# Designing a minibinder for a Pseudomonas DUF4304 protein

How does a small protein grip a surface that mixes charged side chains, nonpolar patches and exposed backbone? Polar groups need partners to replace the water they lose, while nonpolar ones need a close fit. This site on a DUF4304 domain-containing protein from Pseudomonas poses both problems to a 65-residue minibinder. All structures and outcomes here are computed rather than measured, so real binding may differ.

Target sequence: MNKESPKKIFQRTATNLGFIGRDTTFFMKCGDNYLICNLQKASGSRSFYINGGISYIGLLSHEDLEQSPVSAYGNQTTRFPIHVDFRAENIPNTPINQAKIDEATSNQDTSAIEKIISIALESMINFTCNHGSREEIRRLKQAKIFPAIINRQV

Starting binder sequence: SRAERRERIVAHVREILGDEYEVDDDRVSEAALVSFAARMFPGLPWPFDVSVLGPEVPDPRDDDR

Folding the sequences together gives this model.
Amino acid sequence: MNKESPKKIFQRTATNLGFIGRDTTFFMKCGDNYLICNLQKASGSRSFYINGGISYIGLLSHEDLEQSPVSAYGNQTTRFPIHVDFRAENIPNTPINQAKIDEATSNQDTSAIEKIISIALESMINFTCNHGSREEIRRLKQAKIFPAIINRQV
Amino acid sequence: SRAERRERIVAHVREILGDEYEVDDDRVSEAALVSFAARMFPGLPWPFDVSVLGPEVPDPRDDDR
Repeated sequence: MNKESPKKIFQRTATNLGFIGRDTTFFMKCGDNYLICNLQKASGSRSFYINGGISYIGLLSHEDLEQSPVSAYGNQTTRFPIHVDFRAENIPNTPINQAKIDEATSNQDTSAIEKIISIALESMINFTCNHGSREEIRRLKQAKIFPAIINRQV
Repeated sequence: SRAERRERIVAHVREILGDEYEVDDDRVSEAALVSFAARMFPGLPWPFDVSVLGPEVPDPRDDDR
């Protein structure tokens, strides 16, 4: 069949960009920090969300480090901690937004979906690796230009 | 009303997360907050697996009361 699902596009794109993972959760290291990405299906539609997570190795316990980052978005009782959780559309200056994702999925526009996923994951890599330090995240939060769920230890 | 119930659920989620996370950024969607809380606390007696994320899907536990 010619139409690749958003889940398959996400898996292929993440793998091609150097992420490691399975199903809908993948990760990589940016310096001493983990970037975790996750594809989340929107309830009641064909649309989706692209979630990002930053985990700071300096904030992880020994027990935390025994777990794989792929467990971060799982439903397990024990999971890899996320210190900064964000939607890809909320990365400062990103050209994607939820309205574009919703339009592409409503039209079943596989080419647009692939482009959106590629831009989102590339933006997450660039953002996390260049601006993902604890100090920079606190600065962006104070400036109110990065909507995210941020652990108080950050 | 359904809107008031949704508002109470979101307020509860902010309370649960608020000890550990900063949850006061109103540009983070309510669905994202609830989804994150559901993933972080799967052992709670959550009536909210994904049903709170879909506003037209009622909370089964509220309907039984």

Each candidate mutates the running best, which is initially the starting binder.

## E22->D

What does shortening this loop acid do?

Prediction: E22->D is about neutral and is not kept. Aspartate retains the salt bridge to target K141 and the backbone hydrogen bond with target I150, giving up only packing against target R152.

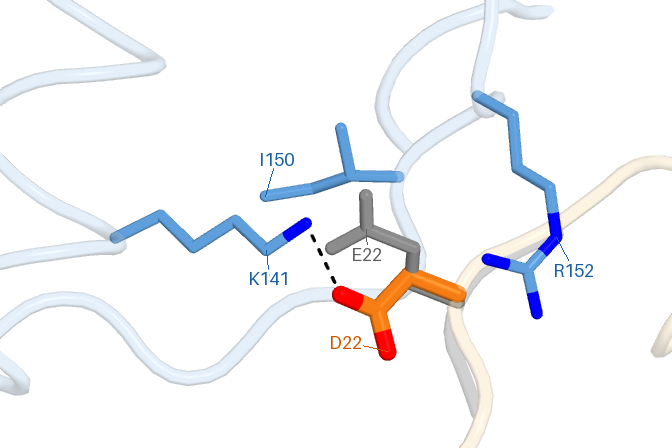
E22->D near target K141, I150 and R152, with the old side chain gray, the new one orange and target residues blue. Here and below, any dashes link polar atoms that lie close in one sampled model; the discussion ignores those that don't recur across predictions.

## A32->L and R39->Y

How do leucine and tyrosine fare in helix 2?

Prediction: A32->L with R39->Y makes little difference, and neither is kept. Leucine rests against target R87, which alanine only grazes. Tyrosine reproduces arginine's packing against target Y73 and backbone hydrogen bond to target R79, which may explain the tolerance.

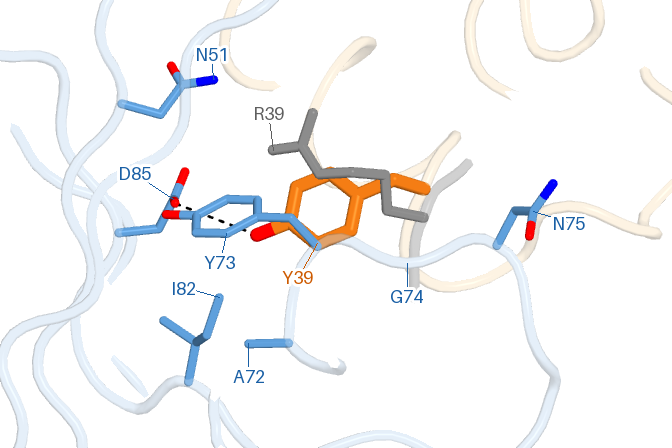
R39->Y among target N51, Y73, G74, I82 and D85.

## Y21->T and P42->A

What happens when two rings give way to smaller side chains?

Prediction: Y21->T with P42->A is strongly negative, leaving no reliable bound pose. In the running best, binder Y21 lies against target I149, I150 and N151 and hydrogen-bonds to the backbone of target I82, while binder P42 meets target N75. Threonine probably cannot span tyrosine's contacts, but the two mutations are not separated.

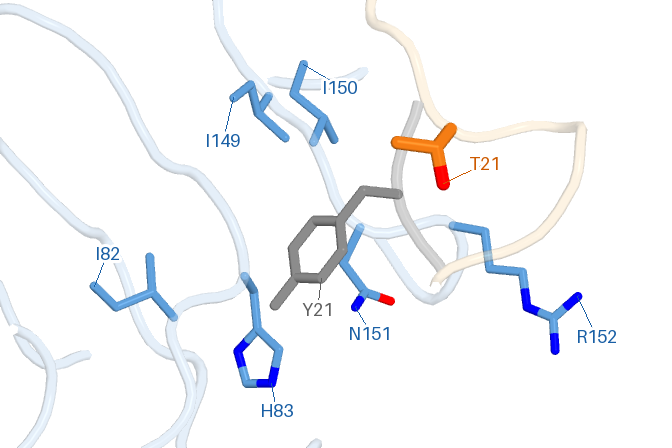
Y21->T beside target I82, I149, I150 and N151.

## E22->D and A32->S

What if the shorter acid comes with a hydroxyl in helix 2?

Prediction: E22->D with A32->S has no appreciable effect, so the starting binder stays. Aspartate again holds target K141 and loses target R152. Serine adds a hydrogen bond to target R87, which may only repay the cost of displacing water.

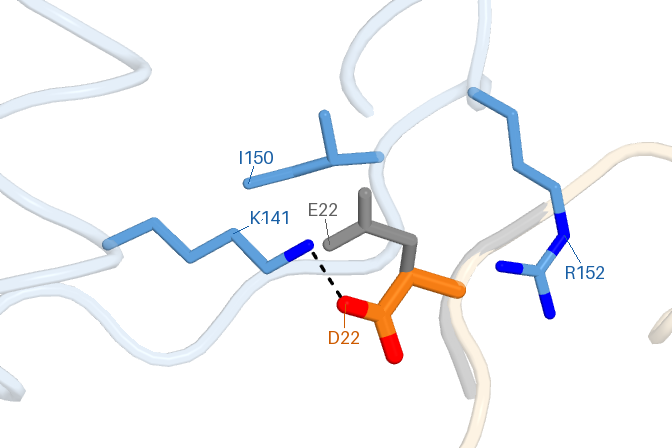
E22->D with target K141, I150 and R152.

## P42->W

What does a bulky aromatic do in helix 3?

Prediction: P42->W is essentially neutral and is set aside. Packing moves from target N75 to G74, and binder R39 loses its backbone hydrogen bond to target R79. There seems to be room for bulk but little reward.

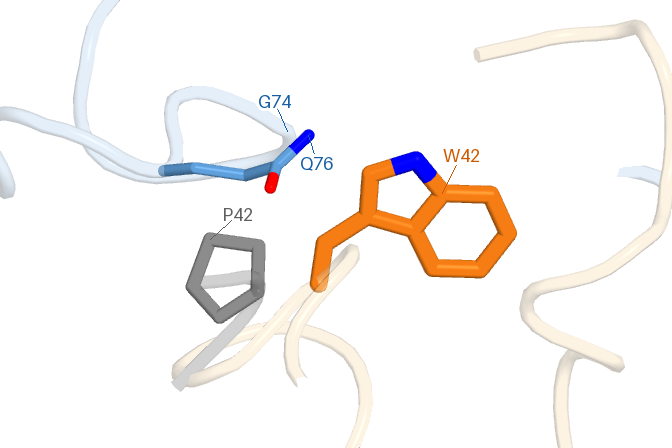
P42->W near target G74 and Q76, with the old binder overlaid on the new pose.

## E22->H and R27->T

What comes of replacing two charged residues in the first loop?

Prediction: The effect of E22->H with R27->T is positive, and both enter the running best. Histidine trades the salt bridge to target K141 for a hydrogen bond and adds packing against target I150, keeping the backbone bond there. Threonine retains target P147 and also reaches K144. Removing an arginine near that lysine may ease repulsion, though this candidate cannot divide the credit.

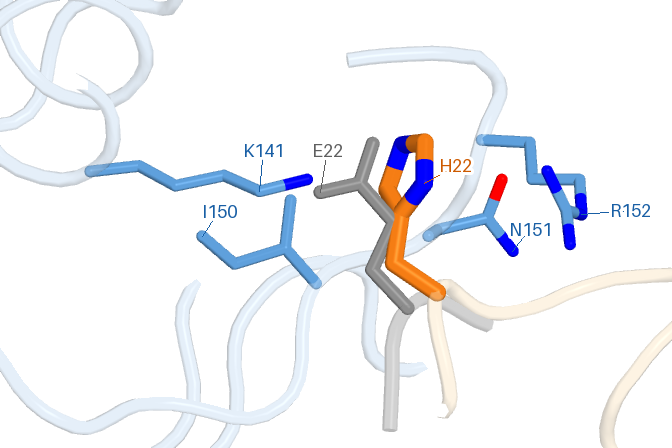
E22->H beside target K141, I150, N151 and R152.

## E56->W and R65->Y

How does the binder's tail respond to aromatics?

Prediction: E56->W with R65->Y has a negative effect. Tyrosine lies against target K7, L39, Q40, K41 and F48, whereas arginine only brushes target N75. Tryptophan, however, forfeits glutamate's salt bridge to target R87, and binder P55 and V57 lose their backbone bonds to target S43. These polar losses plausibly outweigh the new packing.

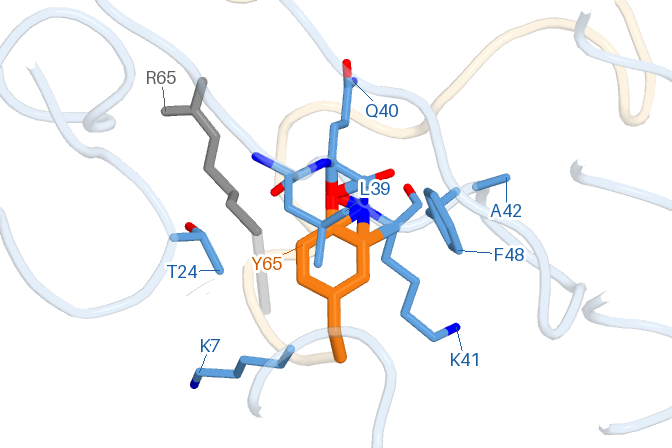
R65->Y near target K7, L39, Q40, K41 and F48, with the old binder overlaid on the new pose.

## D25->P and D64->E

What follows from changing two loop aspartates?

Prediction: D25->P with D64->E has a large negative effect, and the binder cannot be placed with confidence. Beforehand, binder D25 only skims target K141 and A148, and binder D64 rests on target K41. Those modest contacts do not explain the result, although proline might distort the first loop.

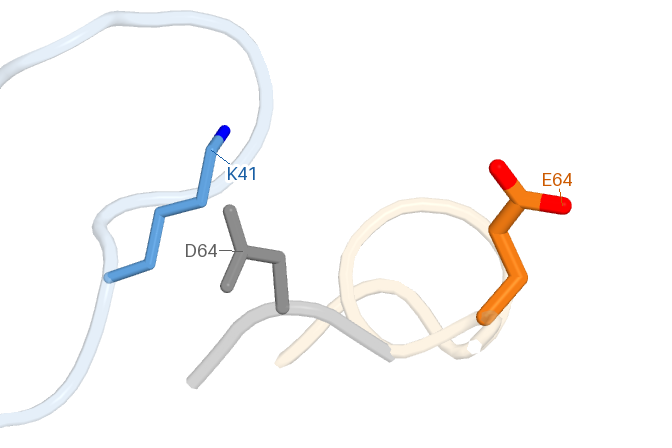
D64->E near target K41, with the candidate overlaid on the earlier pose.

## P45->L

What about exchanging a helix 3 proline for leucine?

Prediction: P45->L comes out positive and is carried forward. Neither residue makes lasting contact with the target, and binder S35 loses its hydrogen bond to target Q40, so the contacts offer no explanation. Leucine may suit the binder's own fold better.

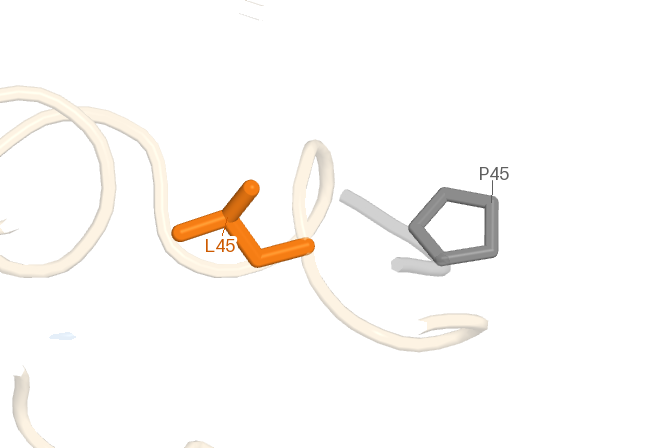
P45->L with the old binder overlaid on the new pose and no target residue near enough to draw.

## M40->I and G43->P

How do less flexible residues fare in helices 2 and 3?

Prediction: Together, M40->I and G43->P have a positive effect and join the running best. Methionine touches target Y73 and I82, with a backbone bond to target R79; isoleucine instead packs against target Y73 and R79. Binder E20 gains a salt bridge to that arginine. Binder position 43 has no persistent target contact either way, so proline may act by stiffening the backbone. Neither mutation is tested alone.

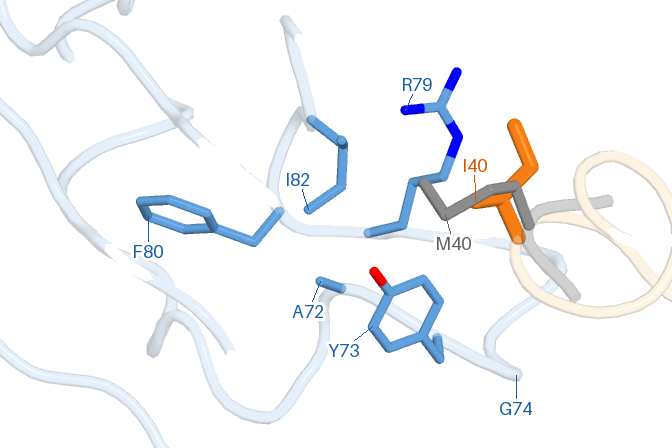
M40->I among target Y73, R79, F80 and I82.

## H22->E

What happens if position 22 returns to glutamate?

Prediction: H22->E is strongly negative. The backbone bond with target I150 survives, but packing against that residue disappears, and the original salt bridge to target K141 does not return. Binder G18 and E20 also lose polar contacts. This reversal isolates histidine's value in the running best, probably as a ring that covers target I150 in a way neither acid does.

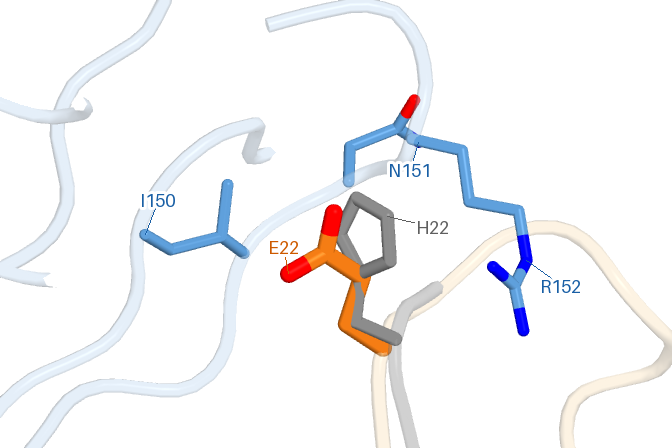
H22->E beside target I150, N151 and R152.

## E20->Y

What does an aromatic do at the end of helix 1?

Prediction: E20->Y changes little and is not adopted. Backbone hydrogen bonds to target N151 and R152 persist, while the salt bridge to target R79 goes, as does the one between binder D64 and target K41. The backbone appears to matter more than the charge here.

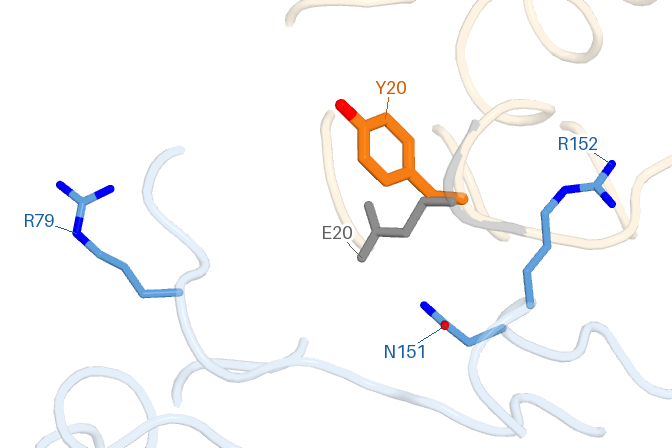
E20->Y near target R79, N151 and R152.

## I40->P

How does helix 2 respond to proline?

Prediction: The effect of I40->P is large and negative. Packing against target Y73 and R79 vanishes, the pose shifts, and binder G18 and E20 lose polar contacts. Proline lacks the amide hydrogen that a helix uses, so it may deform the helix end as well as remove a contact surface.

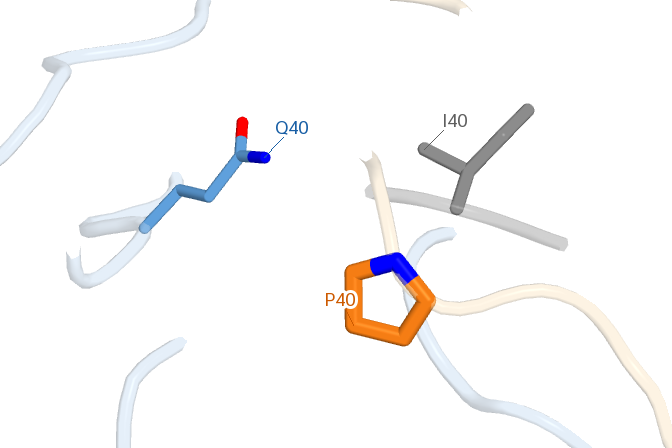
I40->P with target Q40, the old binder overlaid on the new pose.

## T27->M and F36->K

What if a polar residue turns nonpolar and an aromatic turns basic?

Prediction: T27->M with F36->K is strongly negative. Methionine keeps threonine's packing but loses its hydrogen bond to target K141. Lysine, like phenylalanine, touches target D85 and I149, and adds a salt bridge to the aspartate. Binder R39 loses its hydrogen bond to target Q40. Burying charge beside an isoleucine may cost more than the bridge returns, but either mutation could be responsible.

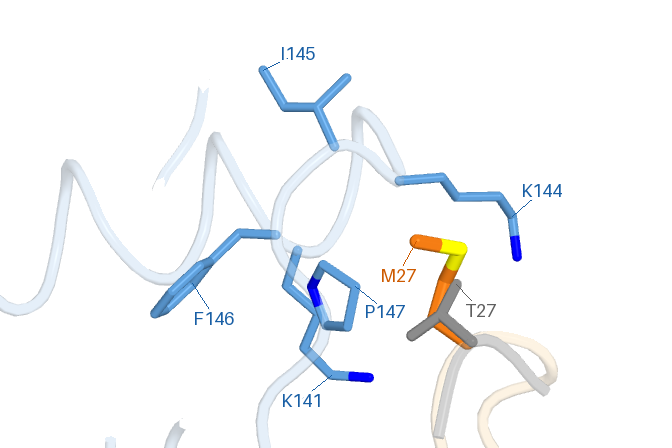
T27->M beside target K141, K144 and P147.

## E56->V

What does a small nonpolar residue do in place of this tail acid?

Prediction: E56->V has a large negative effect. Valine preserves the packing and backbone bond with target Y49 but loses the salt bridge to target R87 and the backbone bond to target Q40. Together with the tryptophan candidate, this suggests the position needs its carboxylate.

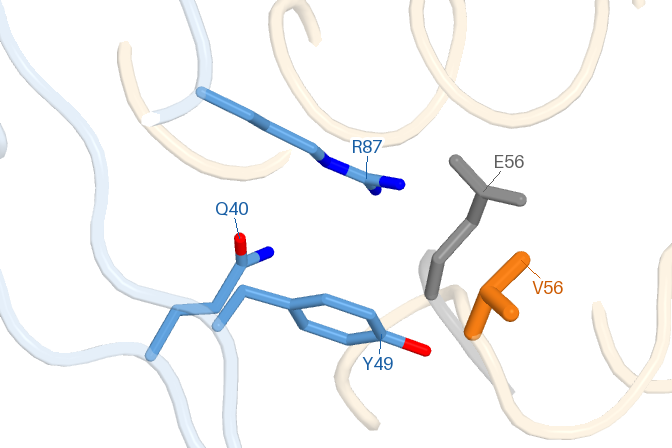
E56->V among target Q40, Y49 and R87.

## D19->E

Does the length of this helix 1 acid matter?

Prediction: D19->E is roughly neutral and is not retained. Both acids only graze target R152, so the extra methylene presumably has little to act on.

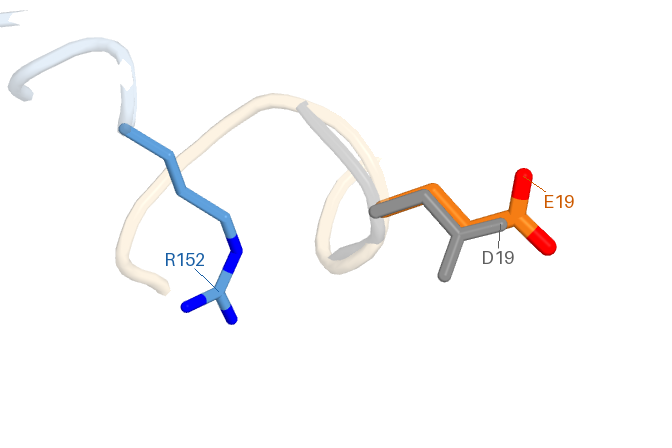
D19->E near target R152.

## D19->P and F41->A

What do proline and alanine do at the interface's margins?

Prediction: D19->P with F41->A comes out strongly negative. Binder position 19 still just brushes target R152, and alanine loses phenylalanine's faint contact with target Q76. Such small changes do not account for the outcome; either mutation may disturb the binder's fold.

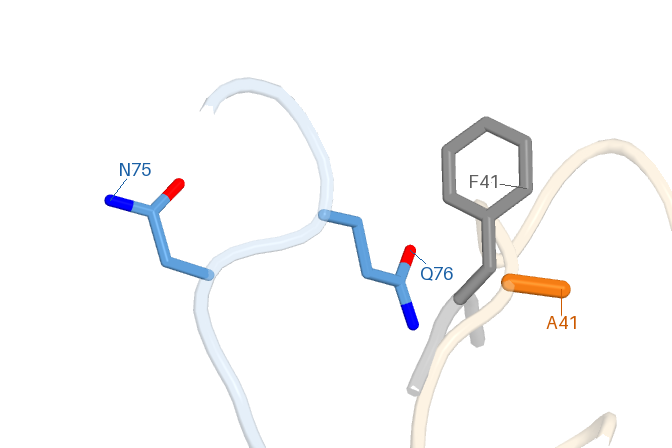
F41->A beside target N75 and Q76.

## F36->Y and R39->Q

What if helix 2 gains a hydroxyl and sheds a charge?

Prediction: F36->Y with R39->Q is strongly negative, and no trustworthy pose emerges. In the running best, binder F36 sits against target D85 and I149. Binder R39 by now forms a salt bridge with target D85 and hydrogen bonds with target Q40 and G74. Glutamine cannot supply that charge, and tyrosine's hydroxyl may crowd its neighbours. The cause remains open, especially as R39->Y is tolerated in an earlier background.

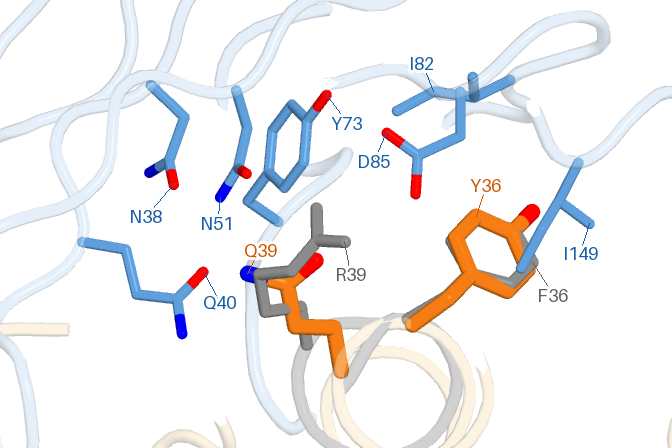
R39->Q and F36->Y among target Q40, N51, Y73, D85 and I149.

## V57->T

What does a polar residue of similar shape do in the tail?

Prediction: The effect of V57->T is negative. The backbone bond to target S43 remains. Binder D64 loses its salt bridge to target K41, but that also happens with the neutral E20->Y, so the contacts give no clear explanation.

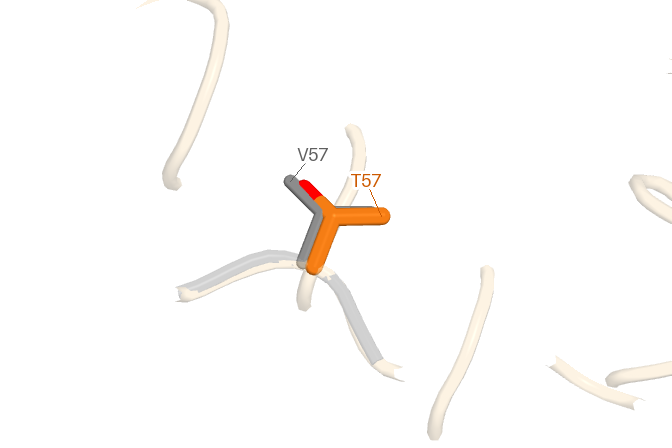
V57->T, with no target residue close enough to draw.

## Which design comes out best?

The overall best carries E22->H, R27->T, M40->I, G43->P and P45->L. Their combined predicted effect is strongly positive relative to the start, and the interface is modelled with confidence.

Final binder sequence: SRAERRERIVAHVREILGDEYHVDDDTVSEAALVSFAARIFPPLLWPFDVSVLGPEVPDPRDDDR

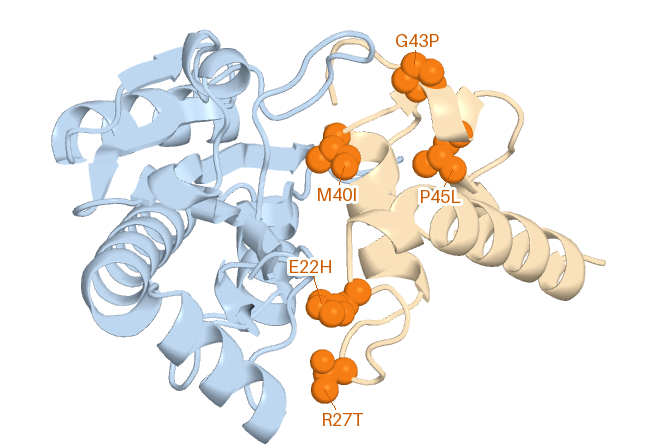
The whole final complex, with the target pale blue, the binder pale orange and side chains that differ from the start as orange spheres.

## What does this target want from a binder?

The predictions favor backbone hydrogen bonds from binder positions 18 and 20 to 22 onto target I150 to R152, backed by rings at binder Y21 and H22. The evidence for histidine is direct, while that for tyrosine comes from a paired mutation. Small, polar binder T27 appears to suit target K141 and K144.

In helix 2, the favored design places aromatic F36 against target I149, basic R39 opposite target D85, and nonpolar I40 against target Y73 and R79. In the tail, the predictions favor acidic E56 facing target R87, with binder P55 and V57 bonding through their backbones to target S43. Binder L45 helps without a lasting target contact.

They disfavor glutamate at binder position 22, proline at 40, nonpolar replacements at 56 and threonine at 57. Paired mutations also counsel caution over proline at 19 or 25, shrinking 21 or 41, and adding polarity at 36. An extra contact or salt bridge does not by itself ensure better predicted binding.